A helical surface poses an awkward chemical problem: its aromatic and aliphatic side chains lie interleaved with asparagines and arginines, so a binder must cover the greasy parts without leaving buried polar groups unpaired. The site here belongs to a DUF2508 domain-containing protein from Bacillota, and the binder is a 125-residue nanobody. All structures and binding changes described are computational predictions, not observations.

Target sequence: MTVGRRRGKNPRQEERQFLMEGVAQTRVLLNQAYAQFNLHSDPDLVESCVYEINALRSRYSYLVRQVKRLDASDEGLS

Starting nanobody: EVQLVESGGGVVQPGGSLRLSCAASGFNFSRSLMYWYRQAAGIERELIASILSGPIIDYVDSVKGRFTISRDNSENTMYLQMNSLRAEDTGLYYCAKPKGGGIPFFGDDTDNVYWGQGTLVTVSS

Modelled complex:
């Protein structure tokens, strides 16, 4: 029974929601960056897209790791 | 036409090693994100590793430190070096690539990828 769905989230649930929104946004940005990578022929523009993809991958990795940290704490309490 | 042909599967003892290859043709391999998936009997295909042109590489946790994905763009070939193999690694191994439009980057939409035929890896004593 998921009591409290109609109430505001506690701080931990708010953090998780914030992180999950970041994960979803970063996933969208990665898909767009990969599409841009495939549109360019110029070597400098292709390289620029690789840097952008790498930056987004780093942010994605961080966000996923933070969600896993929160979820691991929940499993340890259950 | 897009073709992906896996090879290198076989039977190996636990703790052993295998190297899989994926020969690719029909697209600009050097520009394509490439994936390895595996499928054990009765289970959905699992993304295990991905590589983009250059050193952009991702792994699922269960294979980190044991498997190494690589590519040789001059030979249009992707590789998967599998070390410290366990019985749970048994399955069909597929190479794959996204169909286009940059989706999916992480390969979690299996309806939007091109698949190879698969190569069988059996880890048994």
């Amino acid at each position: 029974m998921t009591v409290g769905r109609r109430r505001g989230k506690n701080p931990r649930q708010e953090e998780r929601q914030f992180l999950m929104e970041g994960v979803a946004q970063t996933r969208v940005l990665l898909n767009q960056a990969y599409a841009q990578f495939n549109l360019h022929s110029d070597p400098d523009l292709v390289e620029s897209c690789v840097y952008e993809i790498n930056a987004l991958r780093s942010r994605y990795s961080y966000l996923v790791r933070q969600v896993k940290r929160l979820d691991a704490s929940d499993e340890g309490l259950s | 036409e897009v073709q992906l042909v896996e090879s290198g599967g076989g039977v190996v003892q636990p703790g052993g090693s295998l190297r899989l290859s994926c020969a690719a043709s029909g697209f600009n391999f050097s520009r394509s994100l490439m994936y390895w998936y595996r499928q054990a009997a009765g289970i959905e295909r699992e993304l295990i590793a991905s590589i983009l042109s250059g050193p952009i590489i991702d792994y699922v946790d269960s294979v980190k430190g044991r498997f190494t994905i690589s590519r040789d763009n001059s030979e249009n070939t992707m590789y998967l070096q599998m070390n410290s193999l366990r019985a749970e690694d048994t399955g069909l191994y597929y190479c794959a690539k996204p169909k286009g439009g940059g989706i999916p980057f992480f390969g979690d939409d299996t309806d939007n990828v091109y698949w190879g035929q698969g190569t069988l890896v059996t880890v048994s004593s």

Numbering runs sequentially along each chain, and mutations are always in the binder. At the start, its CDR1 rests R31 against target F37, with hydrogen bonds from R31 to the target's H40 backbone and from the L33 backbone to target Y34. In CDR2, L52 covers target Y34 and I53, I56 lies on target V50, I53, N54 and R57, and D58 forms a salt bridge with that arginine. In CDR3, I103, F105 and F106 meet target N31, L30 and Y60, respectively. Each round mutates the incumbent, the best design so far.

Round 1 changes R to L at position 31, I to W at 57 and D to Q at 58. Per the model, this probably impairs recognition of the target. No reliable pose emerges, but leucine cannot donate arginine's hydrogen bond to target H40, and neutral glutamine cannot form a salt bridge with target R57. Either loss could matter.

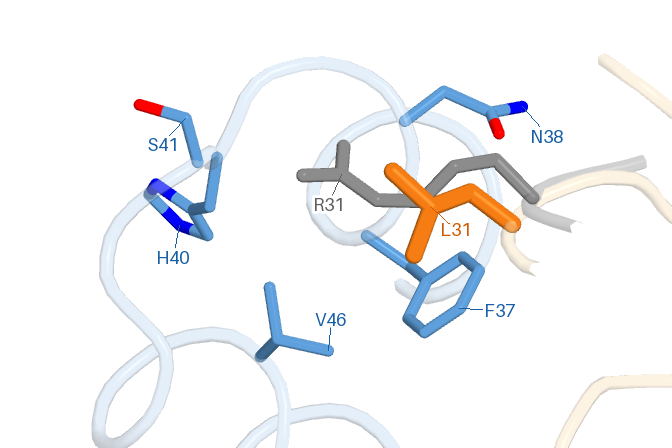
R to L at position 31 near target F37, N38 and H40, with the old side chain gray, the new orange and target residues blue. In every panel, a dashed line is a polar contact in that particular model; some don't hold up in repeat predictions, and the text doesn't count them.

Round 2 changes L to W at position 33, P to L at 98 and F to D at 105. Predicted binding is on par with that of the incumbent, which stays. W33 lies against target Y34 and R57, D105 trades contact with target L30 for a salt bridge to R57, and position 98 remains unengaged. Gains and losses may cancel.

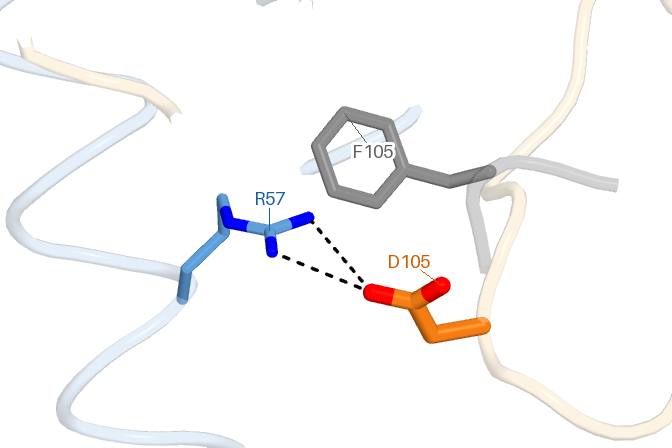
F to D at position 105 beside target R57, with the old binder laid onto the new pose.

Round 3 changes S to D at position 32, L to A at 33 and P to A at 98. The takeaway is that predicted binding deteriorates. Binder S32 and L33 sit by target Y34, so a new charge or smaller side chain might unsettle that spot, though the pose is too uncertain to tell.

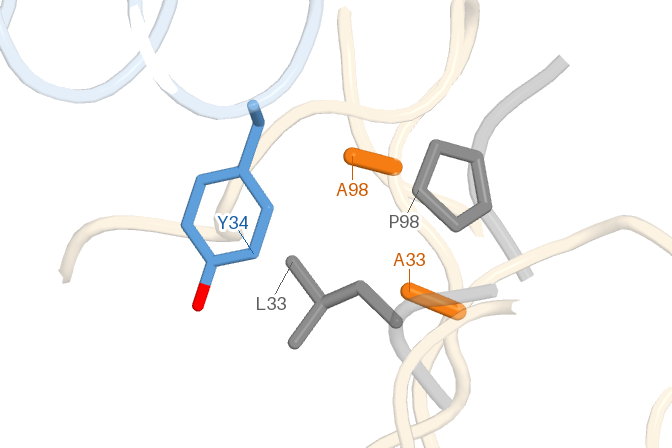
L to A at position 33 and P to A at 98, with target Y34.

Round 4 changes R to E at position 31, D to E at 58 and G to A at 102. This weakens modelled binding. No dependable structure results, but glutamate at 31 reverses the charge and lacks a donor for the target's H40 backbone, a plausible cost.

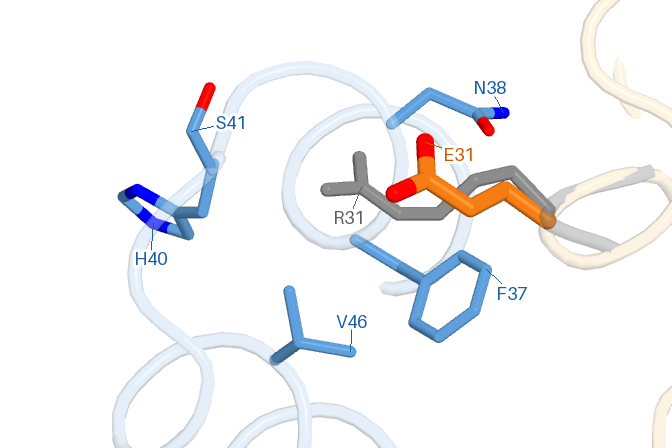
R to E at position 31, laid onto the earlier pose near target F37, N38 and H40.

Round 5 changes I to Y at position 56, D to W at 58 and I to L at 103. What this does, basically, is reduce predicted binding. The model cannot place the variant firmly. Tyrosine may crowd the patch around target V50 and I53, and tryptophan removes the charge paired with target R57.

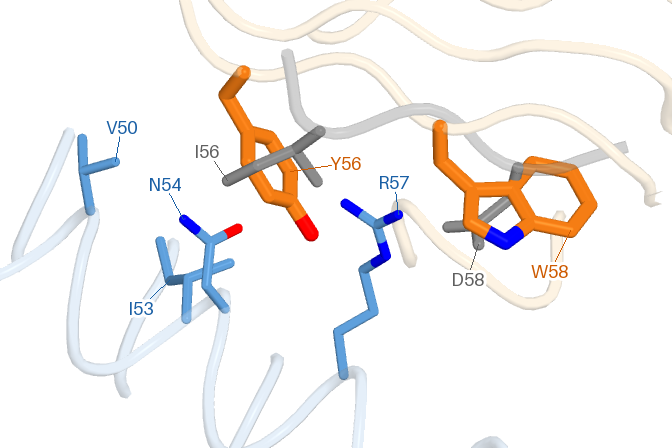
I to Y at position 56 and D to W at 58, with target V50, I53, N54 and R57.

Round 6 changes R to T at position 31, L to W at 33 and F to L at 105. Placed in the incumbent, these shift computed binding unfavorably, and the pose is unresolved. Round 2 tolerates W33 and the loss of F105, albeit in different company, so suspicion falls on threonine, probably too short to reach target H40.

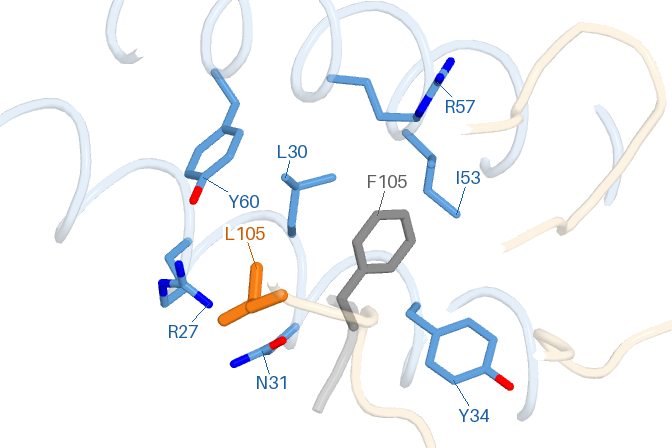
F to L at position 105, laid onto the earlier pose near target R27, L30 and Y60.

Round 7 changes G to P at position 54, G to F at 101 and G to K at 102. Per the model, this probably enhances recognition greatly, and the variant becomes the incumbent. Where G101 only grazes target N31, F101 covers target Y34, A35 and N38. P54 and K102 merely brush target V50 and N31, respectively, while the binder's R31 backbone gains a hydrogen bond to target N38. The new packing is the likeliest explanation, though replacing glycines may also stiffen the loops.

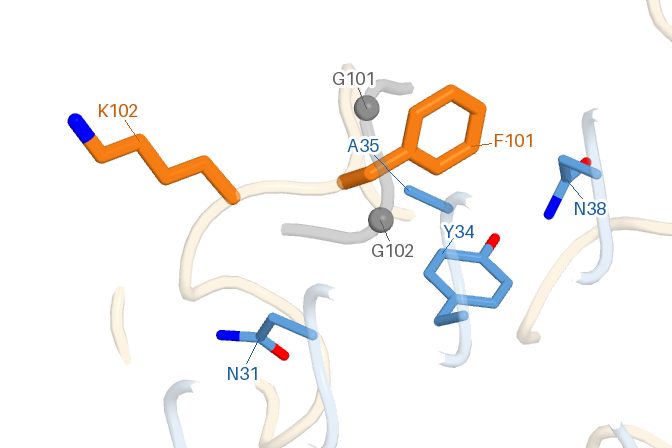
G to F at position 101 and G to K at 102, with target N31, Y34, A35 and N38.

Round 8 changes L to I at position 33, P to A at 98 and P to V at 104. Predicted binding is better than that of the incumbent, so all three carry forward. I33 keeps the backbone hydrogen bond and packing with target Y34, while A98 and V104 give up the prolines' contacts. Nearby, binder I103 gains target L30, and F105 exchanges target R57 for R27. Removing prolines may let CDR3 settle differently, but no mutation is isolated.

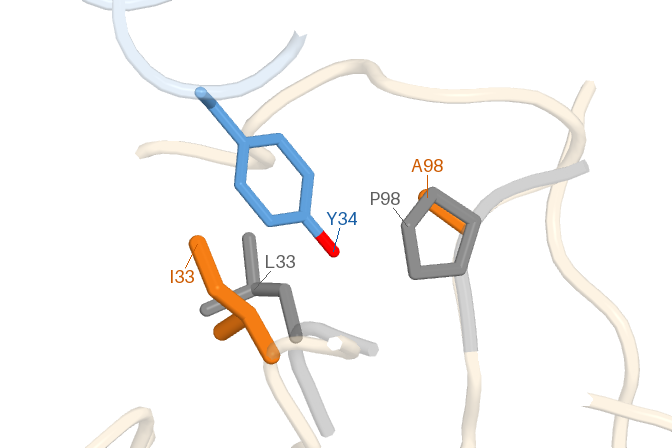
L to I at position 33 and P to A at 98, with target Y34.

Round 9 changes I to S at position 33, P to L at 55 and D to I at 108. The takeaway is that computed binding deteriorates sharply. S33 retains the contacts with target Y34, but position 55 loses its backbone hydrogen bond to target R57. I108 still touches target R27, without aspartate's salt bridge, which suggests that nonpolar contact is a poor substitute there.

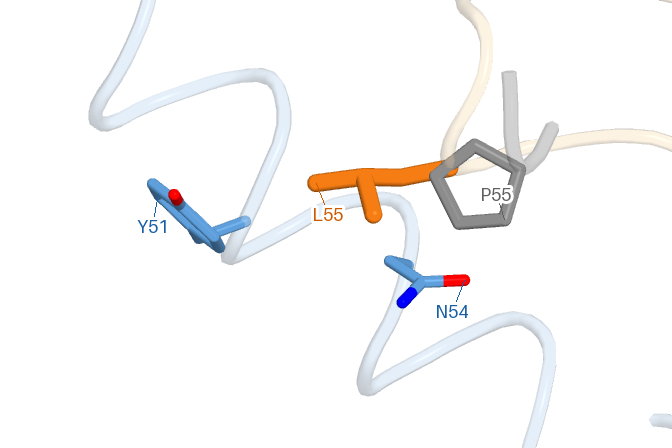
P to L at position 55, with target Y51 and N54.

Round 10 changes S to N at position 53, P to S at 55 and F to I at 101. This strengthens predicted binding and gives a new incumbent. S55 hydrogen-bonds to target N54, replacing proline's backbone bond to target R57, and N53, like serine, only skims target V50. I101 covers the same residues as phenylalanine, so an aromatic ring seems unnecessary. A small hydroxyl suits an asparagine's amide and may contribute to the gain.

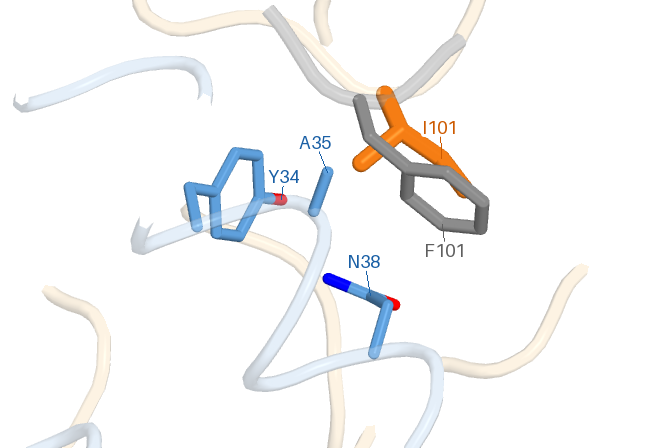
F to I at position 101, with target Y34, A35 and N38.

Round 11 changes R to Y at position 31, S to V at 32 and I to H at 56. What this does is greatly reduce modelled binding, leaving no trustworthy pose. The incumbent's R31 hydrogen-bonds to the backbones of target F37 and H40, which tyrosine is unlikely to match. Histidine also brings polarity to the greasy patch at target V50 and I53.

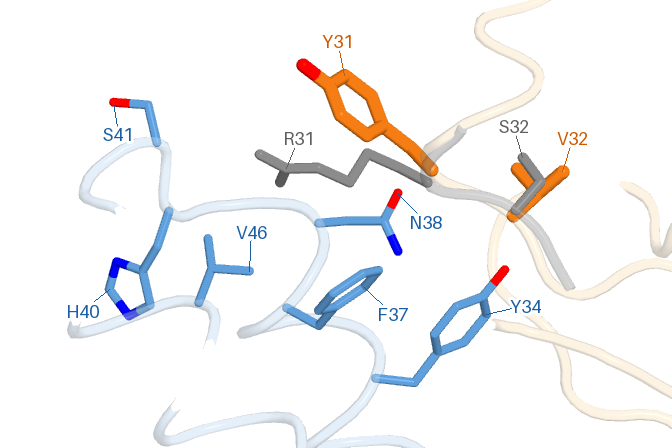
R to Y at position 31 and S to V at 32, laid onto the earlier pose near target Y34, F37 and H40.

Round 12 changes R to K at position 31, L to F at 52 and S to G at 55. Placed in the incumbent, these shift predicted binding unfavorably. K31 preserves the bonds to the target's F37 and H40 backbones, and F52 adds target I53, but G55 loses the bond to target N54. That loss may be responsible, although the other two could fit less well than their contacts suggest.

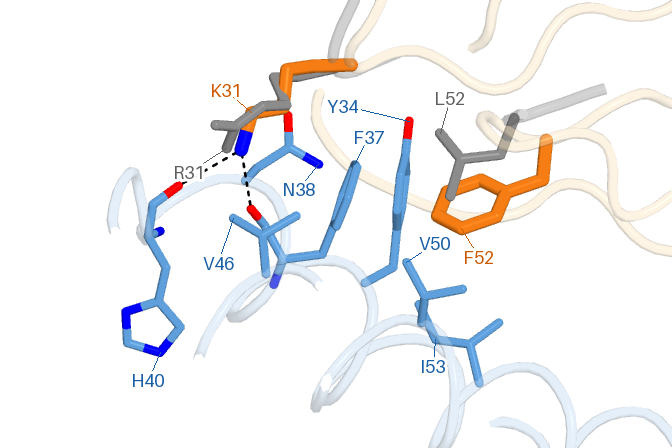
R to K at position 31 and L to F at 52, with target Y34, F37, H40 and I53.

Round 13 changes R to Y at position 31, I to Q at 56 and D to W at 58. Per the model, this probably impairs recognition severely. With no credible pose, one can only infer that removing the arginine, a hydrophobic contact and the salt bridge to target R57 together is too much.

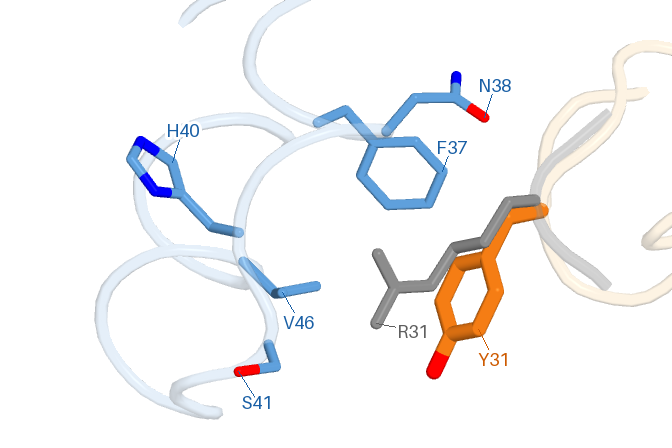
R to Y at position 31, laid onto the earlier pose near target F37, N38 and H40.

Round 14 changes S to D at position 32, I to G at 101 and K to G at 102. Computed binding is far worse than that of the incumbent. D32 gains a hydrogen bond to target Y34, but G101 hardly reaches that ring and abandons target A35 and N38. This partly reverses round 7 and supports the idea that position 101 needs nonpolar bulk.

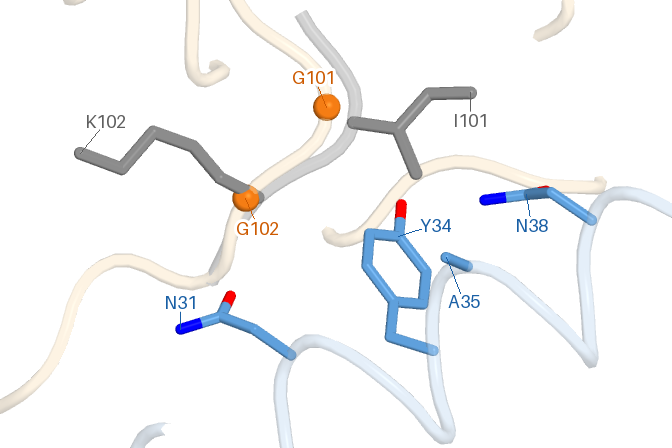
I to G at position 101 and K to G at 102, with target N31, Y34, A35 and N38.

Round 15 changes R to Q at position 31, I to T at 56 and D to W at 58. The takeaway is that predicted binding deteriorates badly. The pose shifts, Q31 and T56 hold no lasting contact, and W58 leans on target R57 without pairing its charge. Binder L52, S55 and I57 also lose contacts, suggesting that the replaced residues help position their neighbors.

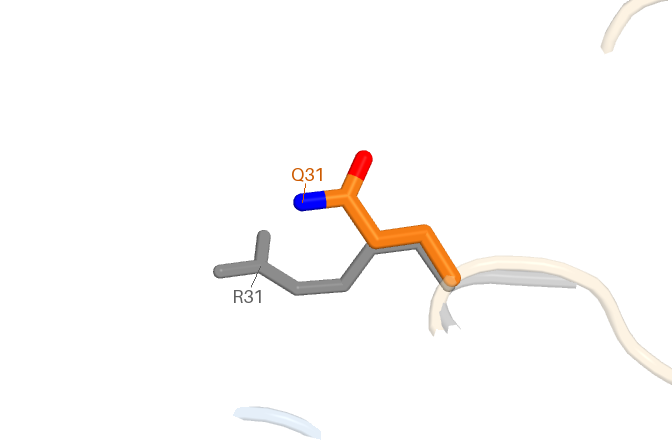
R to Q at position 31, with the old binder laid onto the new pose and no target residue close enough to draw.

Round 16 changes R to W at position 31, I to L at 33 and I to N at 56. This greatly weakens modelled binding, and no convincing pose remains. Leucine at 33 serves in earlier incumbents, so the likelier causes are losing arginine's hydrogen bonds and putting an amide against target V50 and I53.

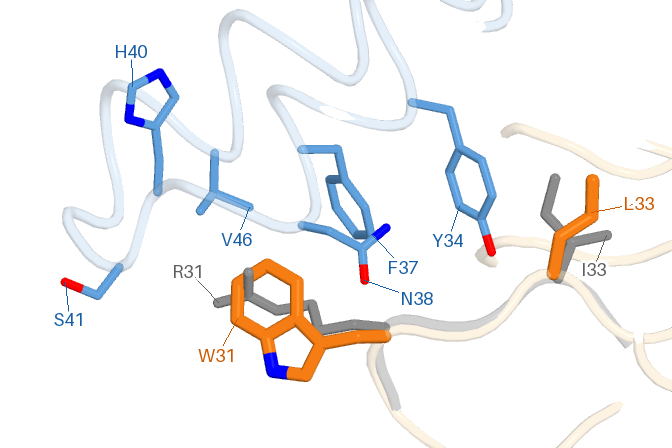
R to W at position 31 and I to L at 33, laid onto the earlier pose near target Y34, F37 and H40.

The best design is the round 10 incumbent, predicted to bind far better than the start, with a confidently modelled interface. Rounds 7, 8 and 10 leave it with I33, N53, P54, S55, A98, I101, K102 and V104.

Final nanobody: EVQLVESGGGVVQPGGSLRLSCAASGFNFSRSIMYWYRQAAGIERELIASILNPSIIDYVDSVKGRFTISRDNSENTMYLQMNSLRAEDTGLYYCAKAKGIKIVFFGDDTDNVYWGQGTLVTVSS

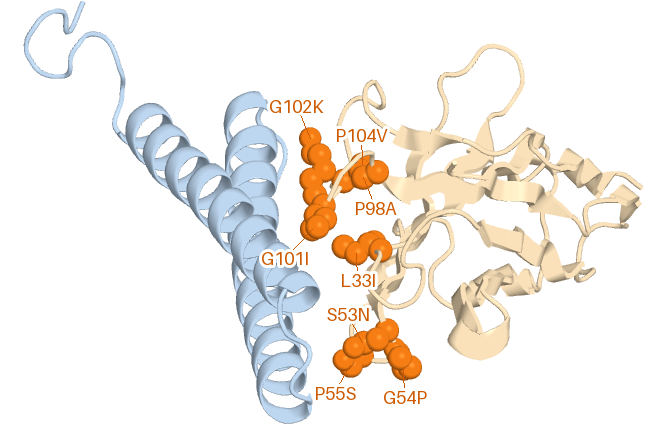
The final complex, with the target pale blue, the binder pale orange and side chains that differ from the start as orange spheres.

The predictions favor hydrophobic coverage flanked by matched polar groups, although grouped mutations make each assignment an inference. For coverage, they favor a substantial nonpolar side chain at binder position 101 over target Y34, A35 and N38, and isoleucine at 56 on target V50 and I53. Binder I33, L52 and I103 surround target Y34, while F105 lies on target R27, L30 and Y60.

For polar contacts, they favor arginine at 31 to reach the target's F37 and H40 backbones, serine at 55 for target N54, and aspartates at 58 and 108 for target R57 and R27. They disfavor designs that replace R31, put polar or aromatic residues at 56, exchange those aspartates for uncharged side chains, or strip positions 101 and 102 back to glycine.